Mutating a minibinder against dihydroneopterin aldolase

The surface this binder covers is an exposed β-strand edge, with hydrophobic side chains along it and charged residues on the neighbouring strand, loops and helices. It belongs to dihydroneopterin aldolase from Alphaproteobacteria, an enzyme of folate biosynthesis. All structures and binding effects here are computed rather than measured.

The target sequence is: MNKTTGAATIMQMSETDPVQCDRIFVRDLVLDCELGVYAEEKGITQKVGFSIVAAVSPDVGSRTDEIAEVPSYDDLTNAVKSVMAEGHINLVETIAERIAARILEDRRIVSVRVRIEKLERGPAAVGVEIVRPRGSSC

The starting minibinder, 78 residues long, is: DDELFEEFFDMFKERTKGLPHDFEVEIYSFKDGDSYYLRFKVESDEGEFYFIVRQNSEEKAKEFQERFAKRFNEEFLQ

Predicted structure:
């Protein structure tokens, strides 16, 4: 029987560059957020780090001489804040998926990587990281 | 450290609560910048989801993974 635990499976994965697209990003945006399933997490906030990279369609901005036509860092941070303003979310995975979906509503954005880390326990962290659409290089 | 591991394992147990008993976990490691990450892929008939753990050294990441495997076997085998 093949092993079903991750202890039997260790693979190195390298982060490769996405296709030749312009990218916008935010690293280590720290917010006080309501999340978690435990009773002691309800009604309080905890520090959460968000790191996002979004790939922008090559057609955006190059077709006009207007700078305002490209997405910006603010588009990413606003998506995070919008999702977190919806109230307490139990699972960090749900937060990541909602942020990615919100960012991808912008048709100028081809793909997005979202990393979310719970920071209350010091220099190491636990959290999630997803890429959407699935299979995208970002 | 012990507190980080227990927080992670508690998150893992809560998220896997109610899944079919034959779900699978795969652990992938990678480095990003000066940090060492573990990605836990959890698969079941209901789909898949992921956790990530960031550690400050390769040794701590390996220790975390080994501790998870031991603890998983103790609590989910039977």
């Amino acid at each position: 029987m093949n092993k079903t635990t991750g202890a039997a499976t260790i693979m190195q994965m390298s982060e490769t560059d996405p296709v030749q697209c312009d990218r916008i990003f935010v690293r280590d945006l720290v917010l006080d957020c309501e999340l978690g399933v435990y009773a002691e997490e309800k009604g309080i906030t905890q520090k959460v780090g968000f790191s996002i990279v979004a790939a922008v369609s090559p057609d955006v901005g190059s077709r006009t001489d207007e700078i305002a036509e490209v997405p910006s860092y603010d588009d990413l941070t606003n998506a995070v804040k919008s999702v977190m303003a919806e109230g307490h979310i139990n699972l960090v995975e749900t937060i990541a998926e909602r942020i990615a979906a919100r960012i991808l509503e912008d048709r100028r954005i081809v793909s997005v990587r979202v990393r979310i880390e719970k920071l209350e326990r010091g220099p190491a962290a636990v959290g999630v990281e997803i890429v959407r659409p699935r299979g995208s290089s970002c | 450290d012990d507190e980080l591991f227990e927080e992670f394992f508690d998150m893992f147990k809560e998220r896997t609560k109610g899944l079919p008993h034959d779900f699978e976990v795969e652990i992938y490691s990678f480095k990003d910048g000066d940090s060492y990450y573990l990605r836990f892929k959890v698969e079941s008939d209901e789909g898949e989801f992921y956790f990530i753990v960031r550690q400050n050294s390769e040794e701590k990441a390996k220790e975390f993974q080994e501790r998870f495997a031991k603890r998983f076997n103790e609590e989910f085998l039977q």

The binder's third strand pairs with that edge, its Ile52 and Arg54 making backbone hydrogen bonds to target Gly127 and Ala125. Its first helix lies alongside, setting Leu4 and Phe8 against target Val126, while its Glu7 forms salt bridges with target Lys118 and Arg121. Every mutation is in the binder, and each mutant is built on the best design so far.

We begin with p.Asp32Glu + p.Phe76Tyr. Asp32, on the first strand, forms a salt bridge with target Arg115, while Phe76, on the second helix, has no stable partner. This variant is predicted to bind the target more avidly than the starting design. Glu32 keeps the bridge, Tyr76 grazes target Gly6, and binder Glu48 gains a backbone hydrogen bond to target Arg134. The longer acid may reach its partner more comfortably, but either mutation could be responsible. Both are carried forward.

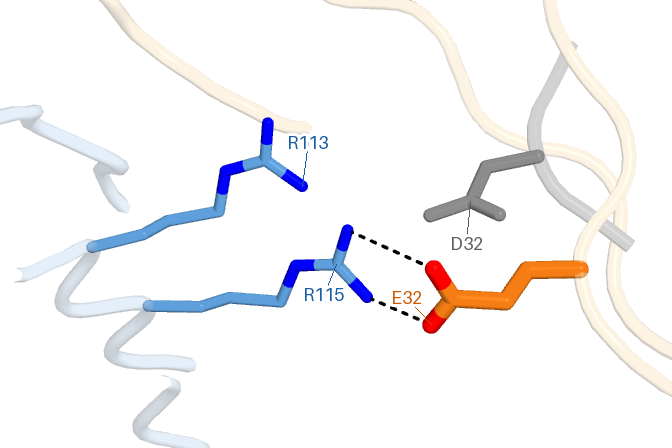
The p.Asp32Glu site, with the old side chain in gray, the new one in orange, and target Arg113 and Arg115 in blue. Throughout, dashed lines are the polar contacts of just the one model drawn; only those that persist from model to model count as bonds in the text.

The mutation p.Glu24Asp shortens a loop residue that just brushes target Lys3. Following this change, predicted binding is about the same, and the mutation is not kept. Asp24 has no lasting contact, suggesting that the original one matters little.

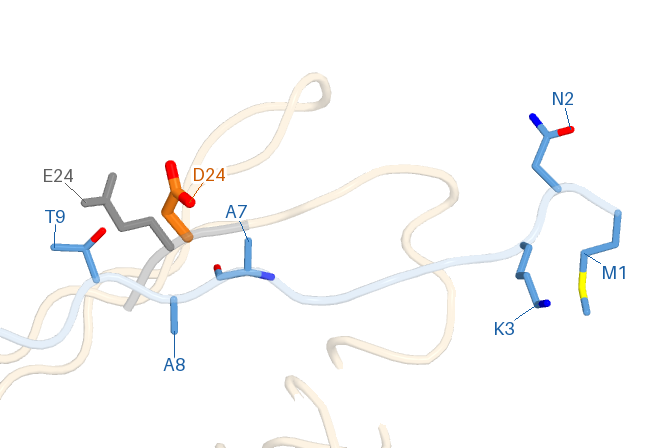
The p.Glu24Asp site, with target Met1 to Lys3 and Ala7 to Thr9.

In p.Phe51Met + p.Val53Lys, both sites are on the third strand, where Phe51 rests against target Val128 and Val53 against target Val126. Once the pair is introduced, the modelled interaction weakens greatly. No reliable pose emerges, so there are no new contacts to read. Putting a charge against a valine surface is a plausible cost, though the two mutations cannot be separated.

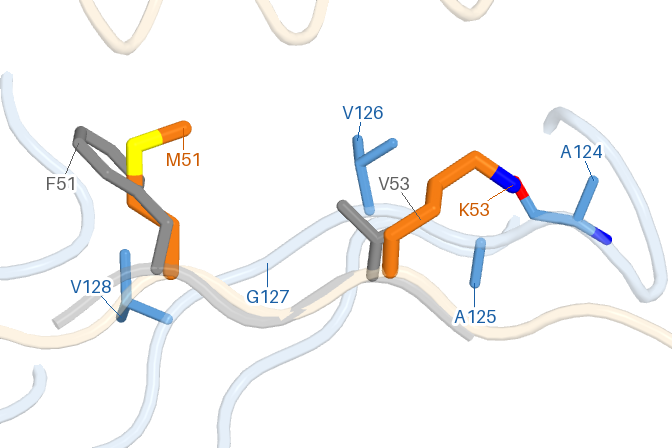
The sites of p.Phe51Met + p.Val53Lys, with target Ala124 to Val128.

Next is p.Tyr37Glu + p.Phe72Leu. Tyr37, on the second strand, lightly contacts target Arg115 and Glu117, and Phe72, on the second helix, sits against target Ala8. The mutant is predicted to bind less avidly than the best design so far. Glu37 bridges to target Arg115 and Leu72 grazes target Thr4, but the binder shifts and its first helix loses some packing, including that of Glu7 on target Val126. The new salt bridge apparently does not make up for the rearrangement.

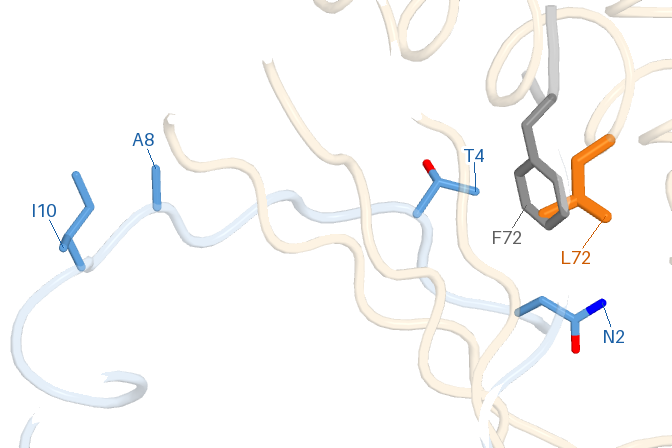
The p.Phe72Leu site, with target Asn2, Thr4, Ala8 and Ile10.

With p.Met11Glu we move to a first-helix residue in loose contact with target Val92, Lys118, Val126 and Gly127. Following this substitution, computed binding is sharply reduced. Glu11 forms a salt bridge with target Lys118, while binder Glu7 stops packing against target Val126. Stripping water from a carboxylate in this partly nonpolar spot probably costs more than the bridge returns.

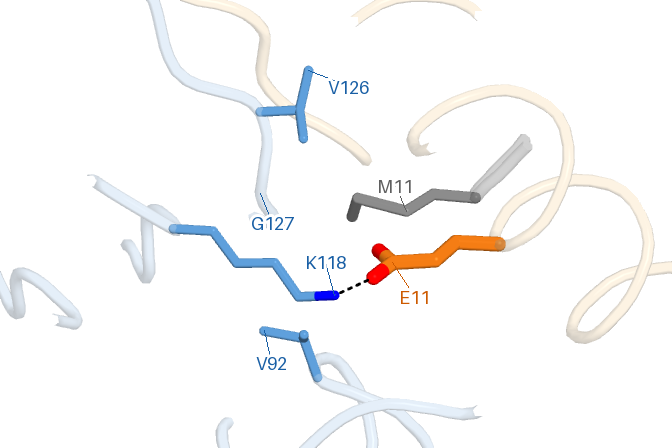
The p.Met11Glu site, with target Val92, Lys118, Val126 and Gly127.

The mutation p.Phe51His exchanges the ring lying on target Val128 for a polar one. Once it is introduced, the interaction is predicted to persist about unaltered, so Phe51 stays. His51 still covers that valine and hydrogen bonds to target Glu93, but binder Arg15 loses its salt bridge to the same glutamate. The gains and losses may simply cancel.

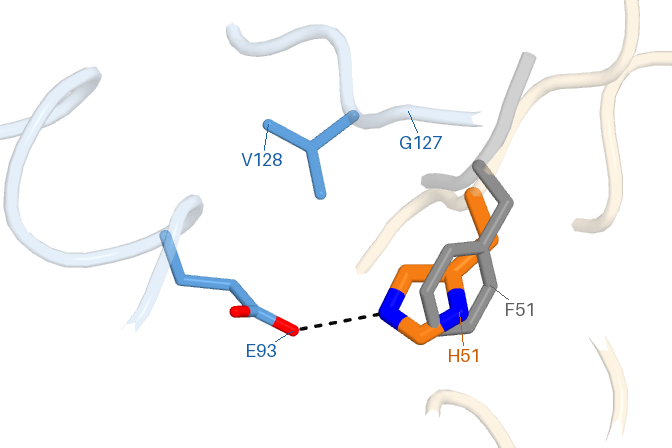
The p.Phe51His site, with target Glu93, Gly127 and Val128.

Now take p.Phe30Val + p.Arg54Val. Phe30, on the first strand, skims target Arg115. Arg54 forms a salt bridge with target Glu117 and hydrogen bonds to the backbone of target Pro123 and Ala125. This variant is expected to bind far less avidly than the best design so far, and it cannot be placed on the target with confidence. Valine cannot replace arginine's polar side-chain contacts, which may explain this, although the change at position 30 could contribute.

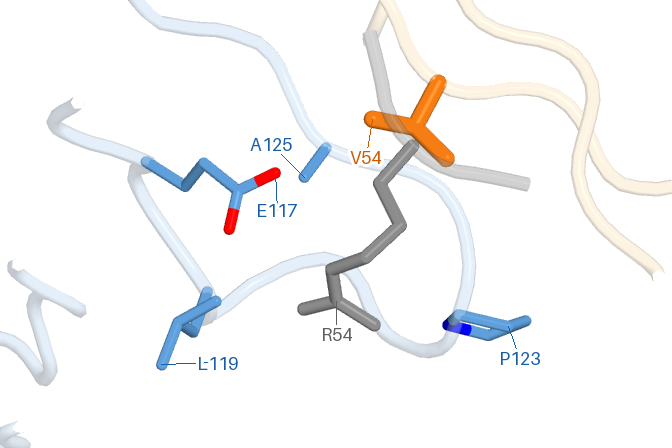
The p.Arg54Val site, with target Glu117, Leu119, Pro123 and Ala125.

In p.Glu14Arg + p.Tyr50Ser, the old contacts are light: Glu14 on the first helix with target Val37 and Leu91, and Tyr50 on the third strand with target Val128 and Glu129. Following these mutations, predicted binding is enhanced. Arg14 lies along target Leu91 and forms a salt bridge with target Glu93. Ser50 pairs its backbone with target Glu129, and binder Phe49 settles onto target Val128 and Ile130. Better charge matching and longer strand pairing could each help, and both mutations are kept.

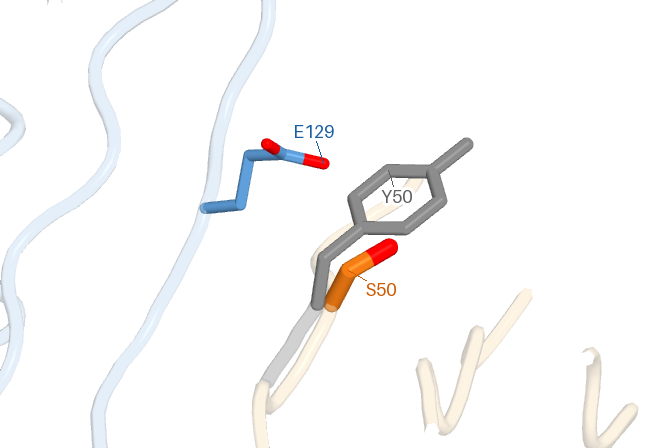
The p.Tyr50Ser site, with target Glu129.

The mutation p.Arg14Lys puts a different positive side chain at the position contacting target Leu91 and Glu93. Once it is introduced, the computed interaction weakens. Lys14 leaves both partners and hydrogen bonds to target Tyr38. Charge alone therefore seems insufficient; arginine's reach and flat guanidinium group probably let it pack and pair at once.

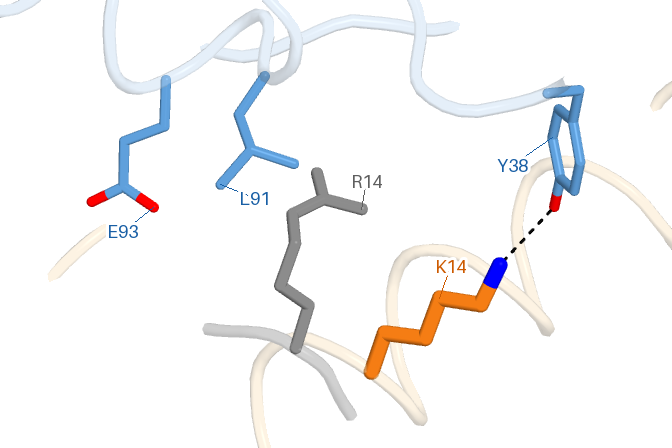
The p.Arg14Lys site, with target Tyr38, Leu91 and Glu93.

The pair p.Arg14Met + p.Val53Met replaces the same arginine, along with a valine now only skirting target Ala125 and Val126. The mutant is predicted to bind much less avidly than the best design so far. Its placement is too uncertain to give contacts. Methionine cannot form the salt bridge to target Glu93, and a longer side chain at position 53 might crowd the paired strands, but neither effect is isolated.

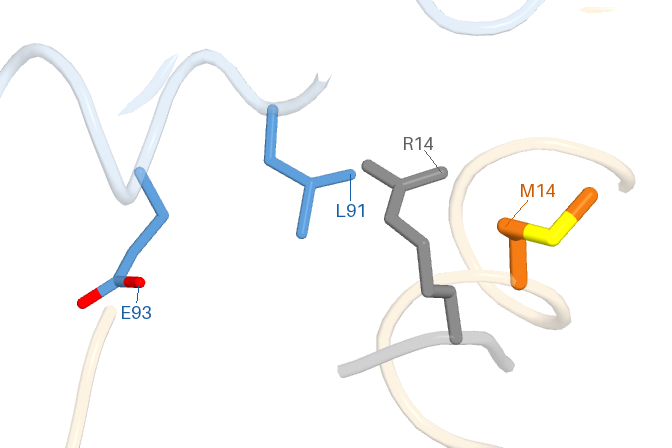
The p.Arg14Met site, with target Leu91 and Glu93.

On the first strand, p.Ser29Ala removes the hydroxyl from a residue that brushes target Gln12. Following this change, modelled binding is essentially unaltered, and Ser29 stays. Ala29 packs against target Met11, while binder Ile27 loses a backbone hydrogen bond to that residue. Contacts with the target's N-terminal stretch seem easily traded.

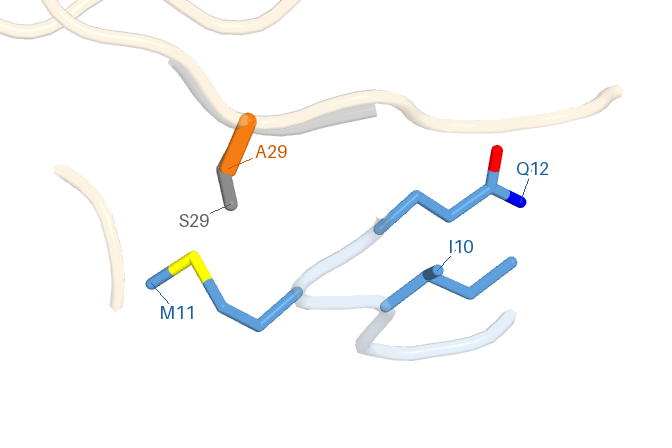
The p.Ser29Ala site, with target Ile10, Met11 and Gln12.

The mutation p.Asp22Pro alters a loop residue resting against target Lys3. Once it is introduced, the interaction is predicted to strengthen, and the proline is carried forward. Pro22 has no stable target contact, so its own contacts do not explain the gain. Elsewhere, binder Glu48 gains a salt bridge to target Arg113, binder Glu46 a backbone hydrogen bond to target Arg132, and binder Tyr37 packing against target Glu117. Proline may act indirectly by stiffening its loop.

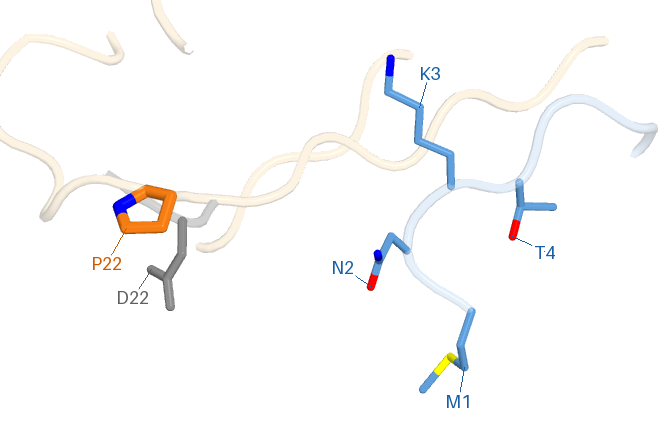
The p.Asp22Pro site, with target Met1 to Thr4.

Next comes p.Met11Arg + p.Ile27His. Binder Met11 now sits against target Val126 and Gly127, and Ile27, on the first strand, grazes target Thr5 and Gly6. This variant is expected to bind less avidly than the best design so far. Arg11 reaches target Val92 and bridges to target Glu93, but comes close to the positive target Lys118. His27 only brushes the target's N-terminal stretch. Repulsion and lost methionine packing are plausible causes, though the histidine's share is unknown.

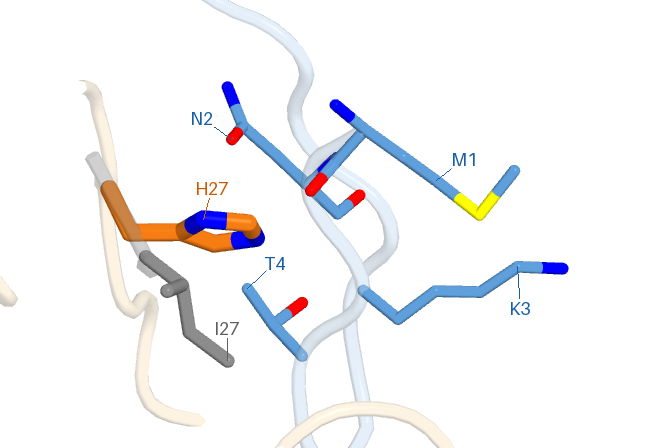
The p.Ile27His site, with target Met1 to Thr4.

Two charges are removed in p.Arg15Met + p.Arg39Leu. Arg15, on the first helix, lies near target Arg132. Arg39, on the second strand, lies near target Arg113 and Arg115 and forms a salt bridge with target Glu129. Following these mutations, expected binding is greatly reduced. Met15 leans on target Glu93, Leu39 finds no steady partner, and the pose shifts. The lost bridge may outweigh any relief from repulsion, though either mutation could be at fault.

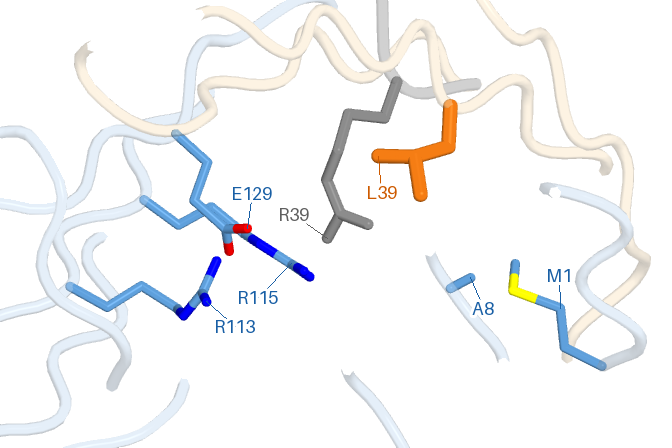
The p.Arg39Leu site, with target residues including Arg113, Arg115 and Glu129.

In p.Asp10Ser + p.Ser29Glu, the first-helix aspartate hydrogen bonds to target Tyr38, and Ser29 just reaches target Ala8. Once both changes are introduced, the modelled interaction persists much as before, and neither is kept. Ser10 makes only slight contact with target Tyr38, as Glu29 does with target Gln12 and Met13. The hydrogen bond appears dispensable.

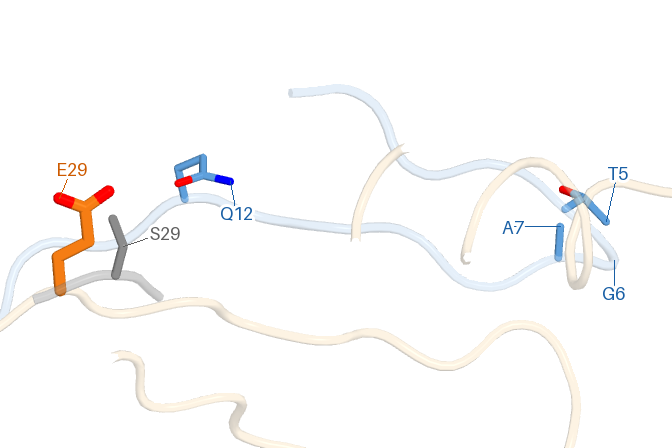
The p.Ser29Glu site, with target Thr5, Gly6, Ala7 and Gln12.

The single mutation p.Arg54Tyr changes the third-strand residue that bridges to target Glu117 and pairs with target Ala125. The mutant is predicted to bind far less avidly than the best design so far. Tyr54 retains the backbone hydrogen bond and packs against target Glu117, Pro123 and Ala125, but the salt bridge is gone, as is that between binder Glu32 and target Arg115. Packing seems a poor substitute for charge pairing here.

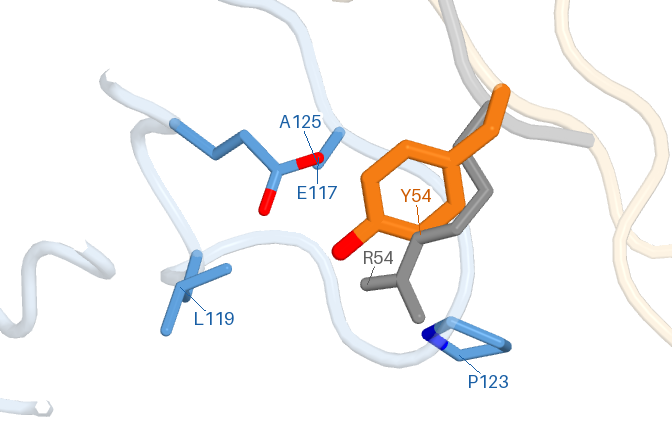
The p.Arg54Tyr site, with the old binder laid onto the new pose beside target Glu117, Leu119, Pro123 and Ala125.

With p.Ile27His + p.Gln65Leu, we change the isoleucine grazing target Thr5 and Gly6 and a second-helix glutamine with no stable contact. Following these mutations, predicted binding is about the same, and they are not adopted. Neither new residue holds on to the target. This tolerance of His27 hints that Arg11 is the costly half of the earlier pair.

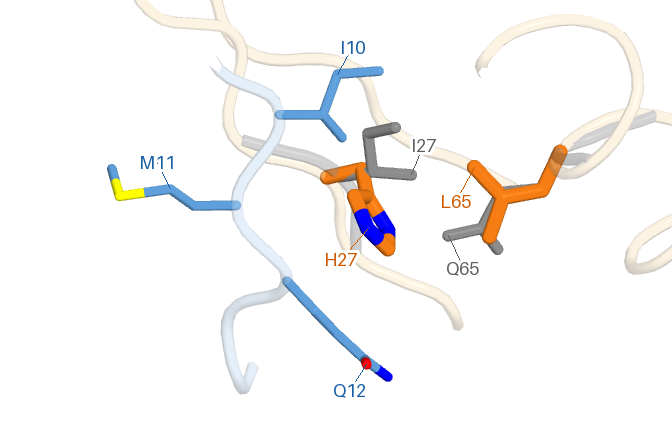
The sites of p.Ile27His + p.Gln65Leu, with the old binder laid onto the new pose and target Ile10, Met11 and Gln12 drawn.

In p.Ser29Phe + p.Asn56Pro, Ser29 lightly contacts target Ala8, and the loop residue Asn56 rests on target Pro123. Once the pair is introduced, the computed interaction remains about unaltered, so the best design so far stands. Phe29 skims target Met13 and Glu15, and Pro56 keeps the contact with target Pro123, which apparently does not need an amide side chain.

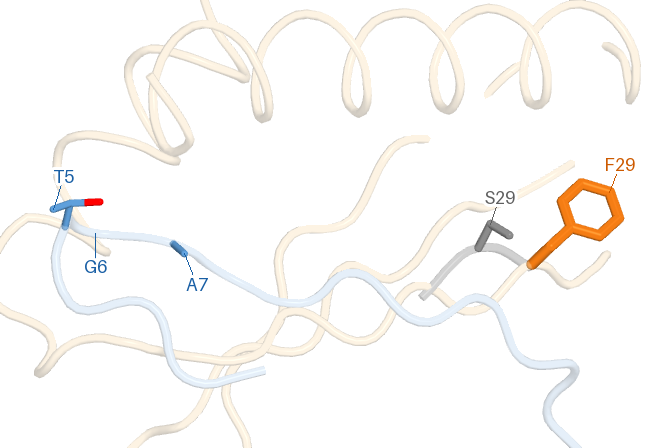
The p.Ser29Phe site, with target Thr5, Gly6 and Ala7.

The best design overall carries p.Glu14Arg + p.Asp22Pro + p.Asp32Glu + p.Tyr50Ser + p.Phe76Tyr. It is predicted to bind far better than the starting design, and its interface is modelled with confidence.

Its sequence is: DDELFEEFFDMFKRRTKGLPHPFEVEIYSFKEGDSYYLRFKVESDEGEFSFIVRQNSEEKAKEFQERFAKRFNEEYLQ

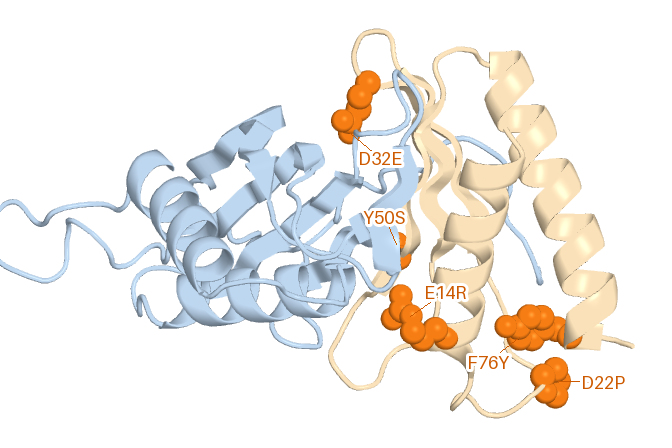
The whole final complex, with the target in pale blue, the binder in pale orange, and side chains that differ from the start as orange spheres.

The predictions favor a binder that extends the target's sheet, pairing the backbone of its positions 50, 52 and 54 with target Glu129, Gly127 and Ala125. Nonpolar side chains cover this strand: binder Leu4, Phe8 and Met11 on target Val126, and binder Phe49 and Ile52 on target Val128. Around them, the favored designs match charges, with arginines at binder positions 14, 39 and 54 facing target Glu93, Glu129 and Glu117, and glutamates at 7, 32 and 48 facing target Lys118, Arg115 and Arg113. A small serine suits binder position 50, and proline is favored at loop position 22.

The predictions argue against a charge at binder position 11 and against replacing the arginines at 14 and 54. Less certainly, because the evidence comes from paired mutations, they also favor keeping binder Val53, Arg15 and Arg39. A new salt bridge is no guarantee of better predicted binding when it comes with lost packing, and changes at binder positions 24, 27 and 29, beside the target's N-terminal stretch, appear to offer little.